Side-chain swaps in a nanobody against a Nostocales PEP-CTERM protein

The starting design is a 119-residue nanobody that sits against loops and strands of its target, a PEP-CTERM protein-sorting domain-containing protein from Nostocales. All structures and binding changes here are computed, not measured.

Target sequence: MLNATAIKQKIQKVMVFGFLSLSSFTIVTPSLAASLDFSIWEKSGDVVAVPNQATLTNALADGSDDTNNYNISSSDPTYINDLETFLALNPGDLGFDASEGSAIKTALNVLAGDVFSFDYSFSTYDTFSNDRAFIKISNSVIPLAGTSPFSYTFATSGIYNIGIGILDVDDTVGSSILSLTNASLTNANSQSVPEPLTILGSILVGGFGIALKKKHIKKI

Starting design: QVKLEESGGGLVQAGRSLRLSCAASEHLSSFRSLGWFRQAPGKERESVAVIKVKSGGTSYADSVKGRFTISRDNAKKTLYLQMNSLKPEDTAVYYCAAQGLENPFSISWGQGTQVTVSS

Predicted structure:
Amino acid sequence: MLNATAIKQKIQKVMVFGFLSLSSFTIVTPSLAASLDFSIWEKSGDVVAVPNQATLTNALADGSDDTNNYNISSSDPTYINDLETFLALNPGDLGFDASEGSAIKTALNVLAGDVFSFDYSFSTYDTFSNDRAFIKISNSVIPLAGTSPFSYTFATSGIYNIGIGILDVDDTVGSSILSLTNASLTNANSQSVPEPLTILGSILVGGFGIALKKKHIKKI
Amino acid sequence: QVKLEESGGGLVQAGRSLRLSCAASEHLSSFRSLGWFRQAPGKERESVAVIKVKSGGTSYADSVKGRFTISRDNAKKTLYLQMNSLKPEDTAVYYCAAQGLENPFSISWGQGTQVTVSS
């Protein structure tokens, strides 16, 4: 961890020694990230969580859903109605075609500009699977497709309810797996790296949930 | 934006039938799934019937199986719910809903139509 005061002093000495009257002082501060511990998140369905990793599946505990059963906790996935209740979502918010799933949840107390991030890997064992992974941030549900990592910048301070999960779509046979690692909350408070490494939450993470909802409305 | 408009609700005696319609502002092929939900006073909204647009596969709440049938007319952009053998416990506001094709979490809701089943 860099000492911001010591770095300031070194930069000032170098610039003053250059004897250019227009010299400016640049503060370089590292980003401060706090690792988040998945093992204390609330769980529903087939979930195994340890501090630095959570694994969620939609596989049935008895292996009846395919020959590649990957149930990891001996708990069945949660029926969709109960999963929506667990996540404080309205009926239908996880999609009408989903029958069950697994999820974890927590509450994050954040300041405006804080960045929540994690890496994820979503895999399915059925080539025709419509299974999907998601993150819920308060009342917004966002698909987790393909590419890791995920990053989200909070526009306002407050307590945000976060849910992350995997869904089984009713017309498929086969299991899907969601793996989460490296969850962190990065404090925006003056620990950021200066430009050109701009902290542009609206560019990097798609902004607060309002922007995501407006984008979907326009596509319709 | 997607608009859904329910019609066909009303007061009906127990044991009779009613057919609900839902007119969509877009062709039904632009959706992943379509559904009927209902909400009785003081209760949480619940799923009644769902139809998957591509496969035509249907699912029903246990309380309505064998009595209700979901169907659609693609040419008319209309979703239907045939409700037979109605019971007083079917009394609710019925909502049409459409699930987005590209974003499965994008749900459009109608304004609802009242169904009242008298004993």
């Amino acid at each position: 961890m860099l000492n911001a005061t010591a770095i300031k002093q070194k930069i000032q000495k170098v610039m003053v020694f250059g004897f250019l009257s227009l010299s400016s002082f640049t503060i370089v501060t590292p980003s401060l990230a706090a690792s988040l511990d998945f093992s204390i998140w609330e769980k529903s369905g087939d979930v195994v969580a340890v501090p630095n990793q959570a694994t969620l599946t939609n596989a049935l505990a008895d292996g009846s859903d395919d020959t590649n059963n990957y149930n990891i906790s001996s708990s069945d996935p949660t029926y969709i109605n109960d999963l929506e209740t667990f996540l404080a979502l309205n009926p239908g918010d996880l999609g009408f075609d989903a029958s069950e799933g697994s999820a974890i949840k927590t509450a994050l107390n954040v300041l405006a500009g804080d960045v929540f991030s994690f890496d994820y890997s979503f895999s399915t064992y059925d080539t025709f699977s419509n299974d999907r992974a998601f993150i819920k941030i308060s009342n917004s549900v966002i698909p987790l497709a393909g590419t890791s990592p995920f990053s989200y910048t909070f526009a306002t301070s407050g307590i945000y309810n976060i849910g992350i999960g995997i869904l089984d779509v009713d017309d498929t046979v086969g299991s899907s797996i969601l793996s989460l690692t490296n969850a962190s909350l990065t404090n925006a408070n003056s620990q950021s790296v200066p430009e050109p490494l701009t902290i542009l939450g609206s560019i990097l993470v798609g902004g607060f949930g309002i922007a995501l909802k407006k984008k979907h409305i326009k596509k319709i | 934006q997607v608009k859904l408009e329910e019609s066909g609700g009303g007061l009906v005696q127990a044991g009779r039938s009613l057919r609900l319609s839902c007119a969509a502002s877009e062709h039904l092929s632009s959706f992943r799934s379509l559904g009927w939900f209902r909400q009785a006073p003081g209760k949480e909204r619940e799923s009644v019937a769902v139809i998957k647009v591509k496969s035509g596969g249907t699912s029903y709440a246990d309380s309505v199986k064998g009595r209700f049938t979901i169907s659609r007319d693609n040419a008319k952009k209309t979703l239907y719910l045939q409700m037979n053998s109605l019971k007083p416990e079917d009394t609710a506001v019925y909502y049409c809903a459409a699930q987005g094709l590209e974003n499965p979490f994008s749900i459009s809701w109608g304004q609802g139509t009242q169904v009242t089943v008298s004993s």

Numbering is sequential along each chain, with no antibody scheme, and residues are the binder's unless labelled as the target's.

Ser33, Phe37, Val50, Ala97, Gln99, Ile107 and Trp109 gather around the target's loop residue Phe96. Next to it, target Asp97 meets Lys52 and Gln99. In CDR3, Phe105 lies on a largely nonpolar patch made of target Leu94, Arg132, Phe134, Val141, Ile142, Pro143 and Leu167. In CDR1, Arg32 sits near the like charge of target Arg132.

1. Q: Leu34 in CDR1 grazes target Phe96, while Phe105 covers the nonpolar patch. Do isoleucine in place of Leu34 and glycine in place of Phe105 weaken or strengthen the binder's grip? A: They greatly weaken the predicted grip, and no reliable pose emerges. Glycine has no side chain to cover the patch, a likely cause, though the other swap may contribute.

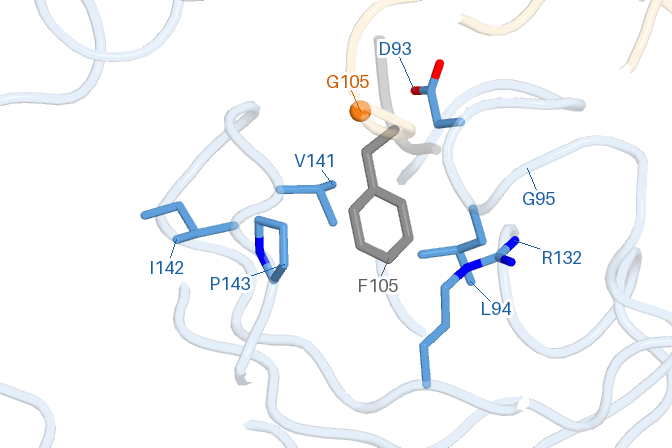
Glycine in place of Phe105, overlaid on the earlier pose near target Leu94, Val141 and Pro143, with the old residue gray, the new orange and the target blue. Dashes in these pictures mark polar contacts in a single prediction; the discussion ignores those that don't recur across predictions.

2. Q: Gln99 rests on target Gly95 and Phe96 and hydrogen-bonds to target Asp97, and Phe105 fills the patch. Does a variant with lysine in place of Gln99 and isoleucine in place of Phe105 improve binding? A: No, a large regression is predicted. The binder cannot be placed with confidence. Branched isoleucine may fit poorly where a flat ring lay, and lysine may not reproduce the amide's contacts.

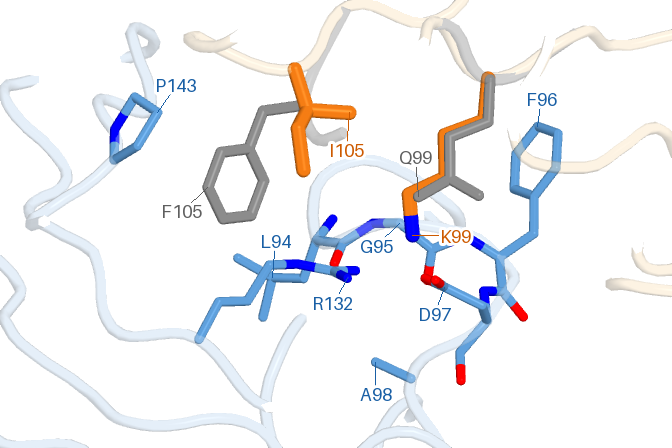
Lysine in place of Gln99 and isoleucine in place of Phe105, overlaid on the earlier pose near target Phe96, Asp97 and Arg132.

3. Q: Asn103 brushes target Pro143 at the edge of the patch under Phe105. Is complex formation favoured by phenylalanine in place of Asn103 and tyrosine in place of Phe105? A: It is strongly disfavoured in the model, which finds no convincing arrangement. Tyrosine adds only a hydroxyl, but burying that polar group could be costly. The extra ring at 103 might also disturb CDR3.

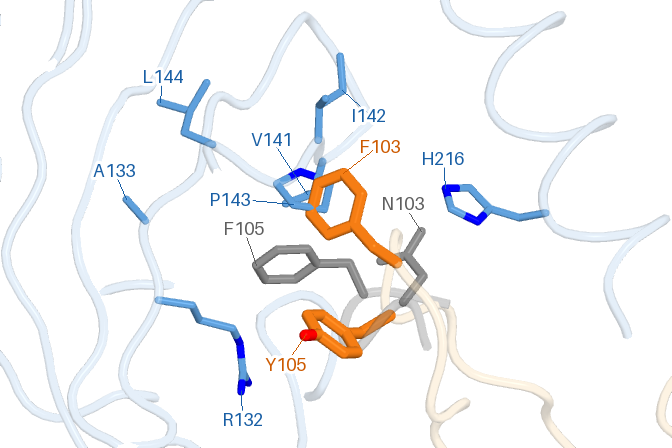
Phenylalanine in place of Asn103 and tyrosine in place of Phe105, overlaid on the earlier pose near target Arg132, Val141 and Pro143.

4. Q: Gly35 lightly touches target Phe96, Val50 presses against it, and Ser106 skims target Ile220. Do arginine in place of Gly35, threonine in place of Val50 and arginine in place of Ser106 strengthen or weaken the complex? A: They weaken the predicted complex severely, leaving its geometry uncertain. Arginine at 35 probably crowds target Phe96, while threonine makes that ring's surroundings more polar.

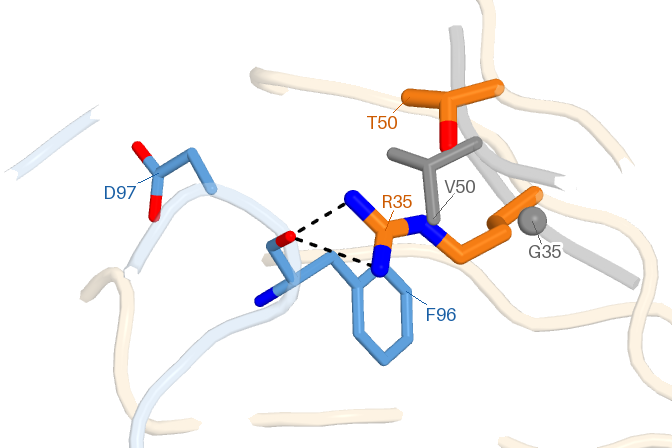
Arginine in place of Gly35 and threonine in place of Val50, with target Phe96 and Asp97.

5. Q: Glu26 has no steady contact, Lys52 leans on target Asp97, and Ser106 just reaches target Ile220. How does binding change with aspartate in place of Glu26, tyrosine in place of Lys52 and glycine in place of Ser106? A: Predicted binding erodes. Tyr52 still meets target Asp97, and the other two hold no lasting contact. The contacts alone do not explain the loss.

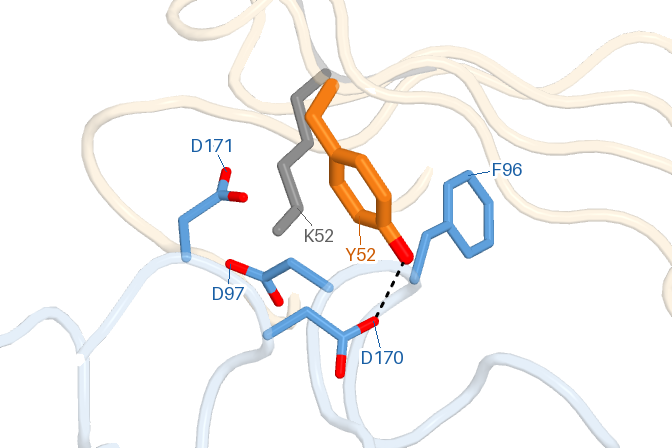
Tyrosine in place of Lys52, with target Asp97, Asp170 and Asp171.

6. Q: Lys52 adjoins target Asp97, Phe105 occupies the patch, and Ser108 has no regular partner. Do isoleucine in place of Lys52, aspartate in place of Phe105 and threonine in place of Ser108 make association less stable? A: Yes, it is computed to be far less stable, with no trustworthy pose. The likeliest problem is aspartate, whose charge is expensive to bury against nonpolar side chains.

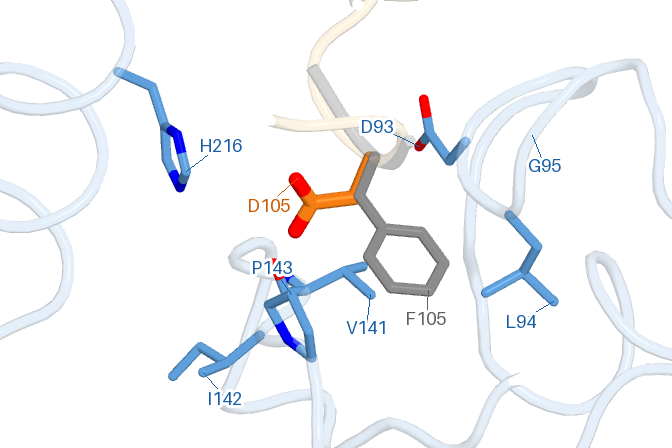
Aspartate in place of Phe105, overlaid on the earlier pose near target Leu94, Val141 and Pro143.

7. Q: In CDR2, Lys52 touches target Asp97 and Gly57 makes no steady contact. Do leucine in place of Lys52 and lysine in place of Gly57 weaken or strengthen the grip? A: They strengthen the predicted grip, and this variant becomes the running best. Leu52 lies against target Asp97 and Asp170, Lys57 forms a salt bridge with target Asp171, and Arg32 now reaches target Asp97. The added charge pairing plausibly helps, though neither swap is tested alone.

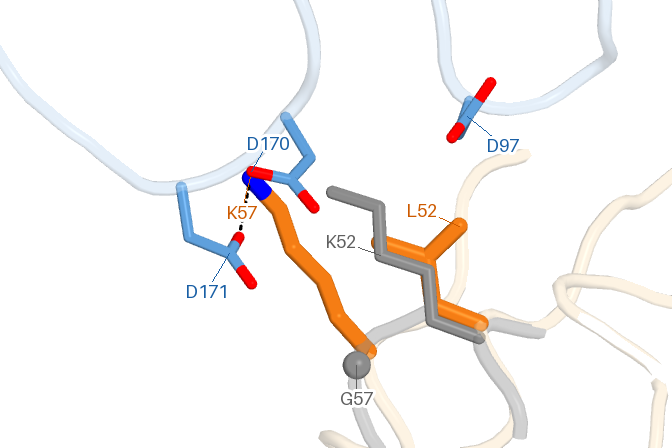
Leucine in place of Lys52 and lysine in place of Gly57, with target Asp97, Asp170 and Asp171.

8. Q: Leu34 grazes target Phe96, Ala97 sits against it, and Phe105 covers the patch. Does binding improve with isoleucine in place of Leu34, phenylalanine in place of Ala97 and methionine in place of Phe105? A: No, predicted binding falls far below the running best. No dependable pose remains. A ring at 97 may take the space target Phe96 needs, and flexible methionine may cover the patch less well.

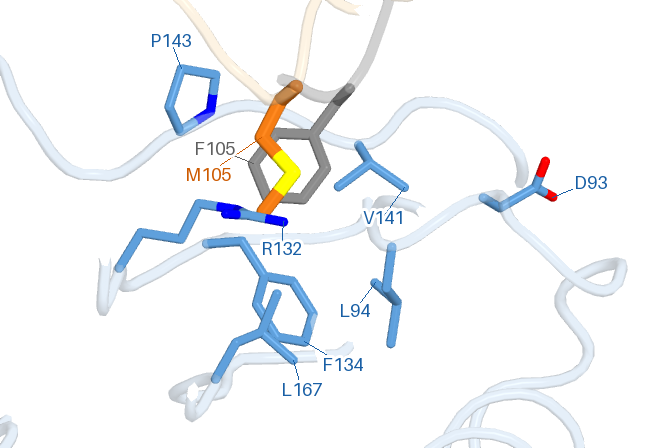
Methionine in place of Phe105, with target Leu94, Phe134 and Leu167.

9. Q: Arg32 forms a salt bridge with target Asp97, Ser33 touches target Phe96, and Lys57 pairs with target Asp171. Is complex formation favoured by glycine in place of Arg32, aspartate in place of Ser33 and arginine in place of Lys57? A: It is heavily disfavoured in the prediction, and the binder's position is unresolved. Removing a positive charge and adding a negative one near target Asp97 may create repulsion.

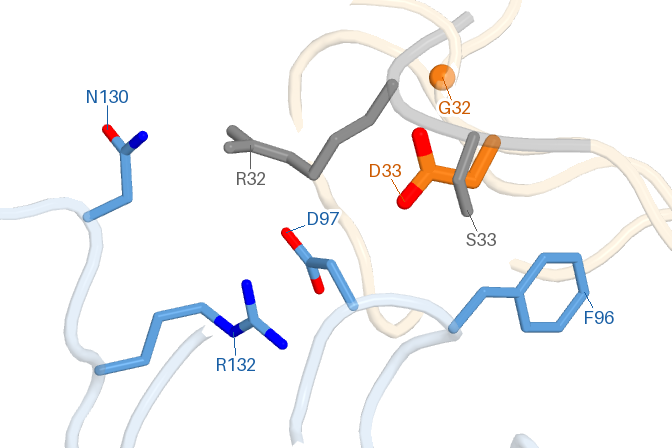
Glycine in place of Arg32 and aspartate in place of Ser33, with target Phe96, Asp97 and Arg132.

10. Q: Leu52 contacts target Asp97 and Asp170, while Ala98 brushes target Phe96. Do proline in place of Leu52 and glycine in place of Ala98 strengthen or weaken the complex? A: They greatly weaken the modelled complex. Gly98 keeps its faint contact, but Pro52 has no steady partner, and Arg32 and Phe37 lose their packing against target Asp97 and Pro91, respectively. Rigid proline and flexible glycine could both upset the backbone supporting this face.

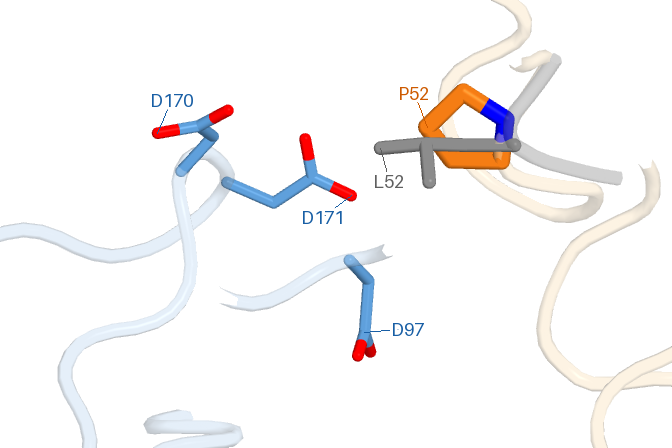
Proline in place of Leu52, with target Asp97, Asp170 and Asp171.

11. Q: In CDR1, Ser29 has no lasting contact and Ser33 borders target Phe96. How do leucine in place of Ser29 and alanine in place of Ser33 change binding? A: They boost predicted binding, and both join the running best. Leu29 stays off the interface, Ala33 rests on target Phe96, and Gln99 gains a hydrogen bond to the backbone of target Asp97. Losing a hydroxyl beside the ring may help, although a contribution from Leu29 cannot be excluded.

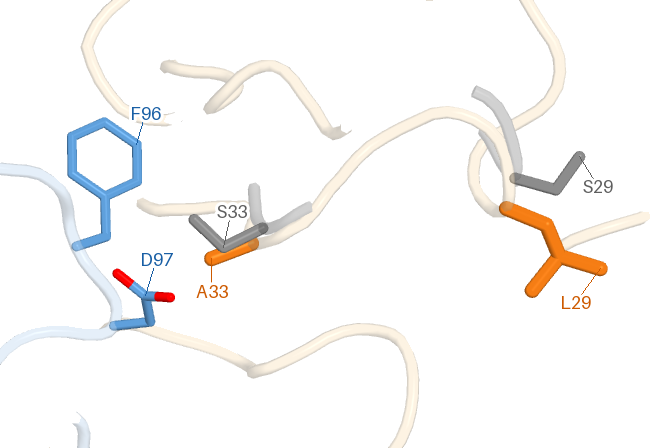
Leucine in place of Ser29 and alanine in place of Ser33, with target Phe96 and Asp97.

12. Q: Arg32 pairs with target Asp97 close to target Arg132, and Asn103 skims target Pro143. Do tyrosine in place of Arg32 and tyrosine in place of Asn103 make association less stable? A: Yes, much less stable in the model. Tyr32 hydrogen-bonds to target Asp97, and Tyr103 lies on target Arg132 and Pro143. However, the pose shifts: Gln99 loses its backbone hydrogen bond, and Lys57 loses its salt bridge, which in the running best is with target Asp170. The bulky rings may gain contacts at the expense of overall fit.

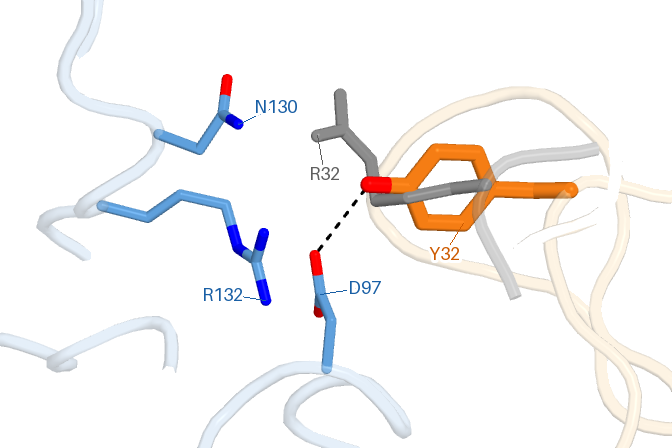
Tyrosine in place of Arg32, with target Asp97, Asn130 and Arg132.

13. Q: Lys57 pairs with target Asp170, and Ala98 grazes target Phe96. Does a variant with histidine in place of Lys57 and phenylalanine in place of Ala98 improve binding? A: No, predicted binding is about the same, so the running best stands. His57 has no steady contact, Phe98 only brushes target Phe96, and Gln99 loses its backbone hydrogen bond, while Asn103 settles onto target Pro143. The salt bridge seems dispensable, or its loss is offset.

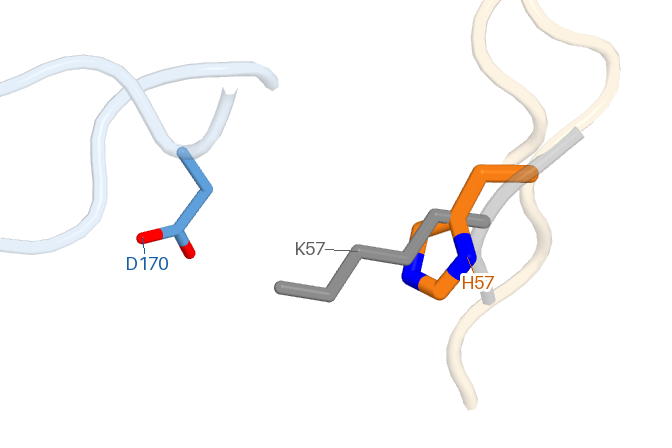
Histidine in place of Lys57, with target Asp170.

14. Q: Gly35 just reaches target Phe96, and Phe105 lies across the patch. Is complex formation favoured by glutamate in place of Gly35 and leucine in place of Phe105? A: It is predicted to be strongly disfavoured, and no credible pose appears. Glutamate probably puts unwelcome bulk and charge beside target Phe96, while leucine offers the patch less surface than a ring.

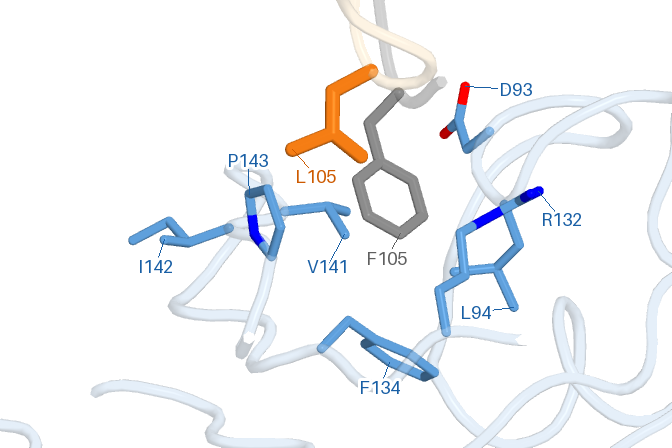
Leucine in place of Phe105, overlaid on the earlier pose near target Leu94, Phe134 and Val141.

15. Q: Arg32 bridges to target Asp97 near target Arg132, Gly35 skims target Phe96, and Leu52 rests on target Asp97. Do asparagine in place of Arg32, alanine in place of Gly35 and lysine in place of Leu52 strengthen or weaken the complex? A: They strengthen the predicted complex, and all are kept. Asn32 hydrogen-bonds to target Asp97, the restored Lys52 forms a salt bridge with it, and Ala35 fits against target Phe96. Lys57 loses its salt bridge and Gln99 its backbone hydrogen bond. Snugger packing and less repulsion from target Arg132 may together outweigh those losses.

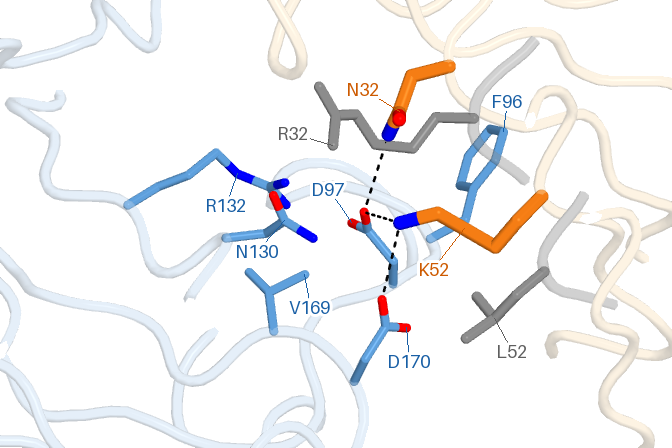
Asparagine in place of Arg32 and lysine in place of Leu52, with target Phe96, Asp97 and Arg132.

Variant 15 is the overall best and is predicted to bind far better than the starting design. It carries Leu29, Asn32, Ala33, Ala35 and Lys57, with position 52 back to lysine.

Final design: QVKLEESGGGLVQAGRSLRLSCAASEHLLSFNALAWFRQAPGKERESVAVIKVKSGKTSYADSVKGRFTISRDNAKKTLYLQMNSLKPEDTAVYYCAAQGLENPFSISWGQGTQVTVSS

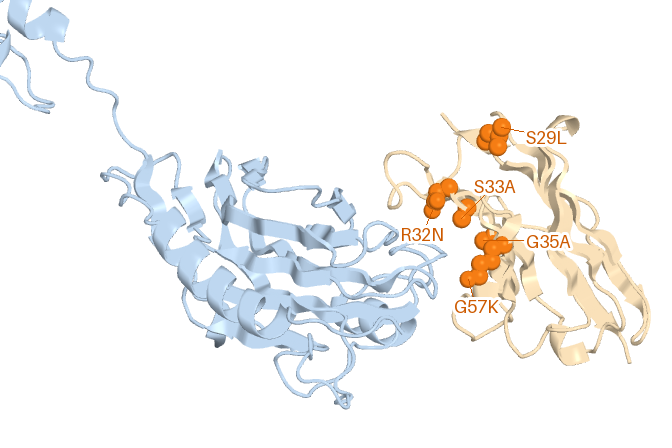
The whole final complex, with the target pale blue, the binder pale orange and side chains that differ from the start as orange spheres.

The predictions favour a close, mostly nonpolar enclosure for target Phe96: small alanines at 33, 35 and 97, surrounded by Phe37, Val50, Gln99 and Ile107. They also favour phenylalanine at 105 on the target's nonpolar patch. Every variant replacing it fares far worse, although each carries other swaps too.

At target Asp97, the favoured arrangement is a neutral hydrogen-bonding side chain at 32 and lysine at 52, which pairs with the acid without placing a positive charge beside target Arg132. A salt bridge from position 57 appears optional. Judging from combined swaps, the things to avoid are bulk or charge at 33, 35 and 97, proline at 52, and aromatic rings at 32 and 103.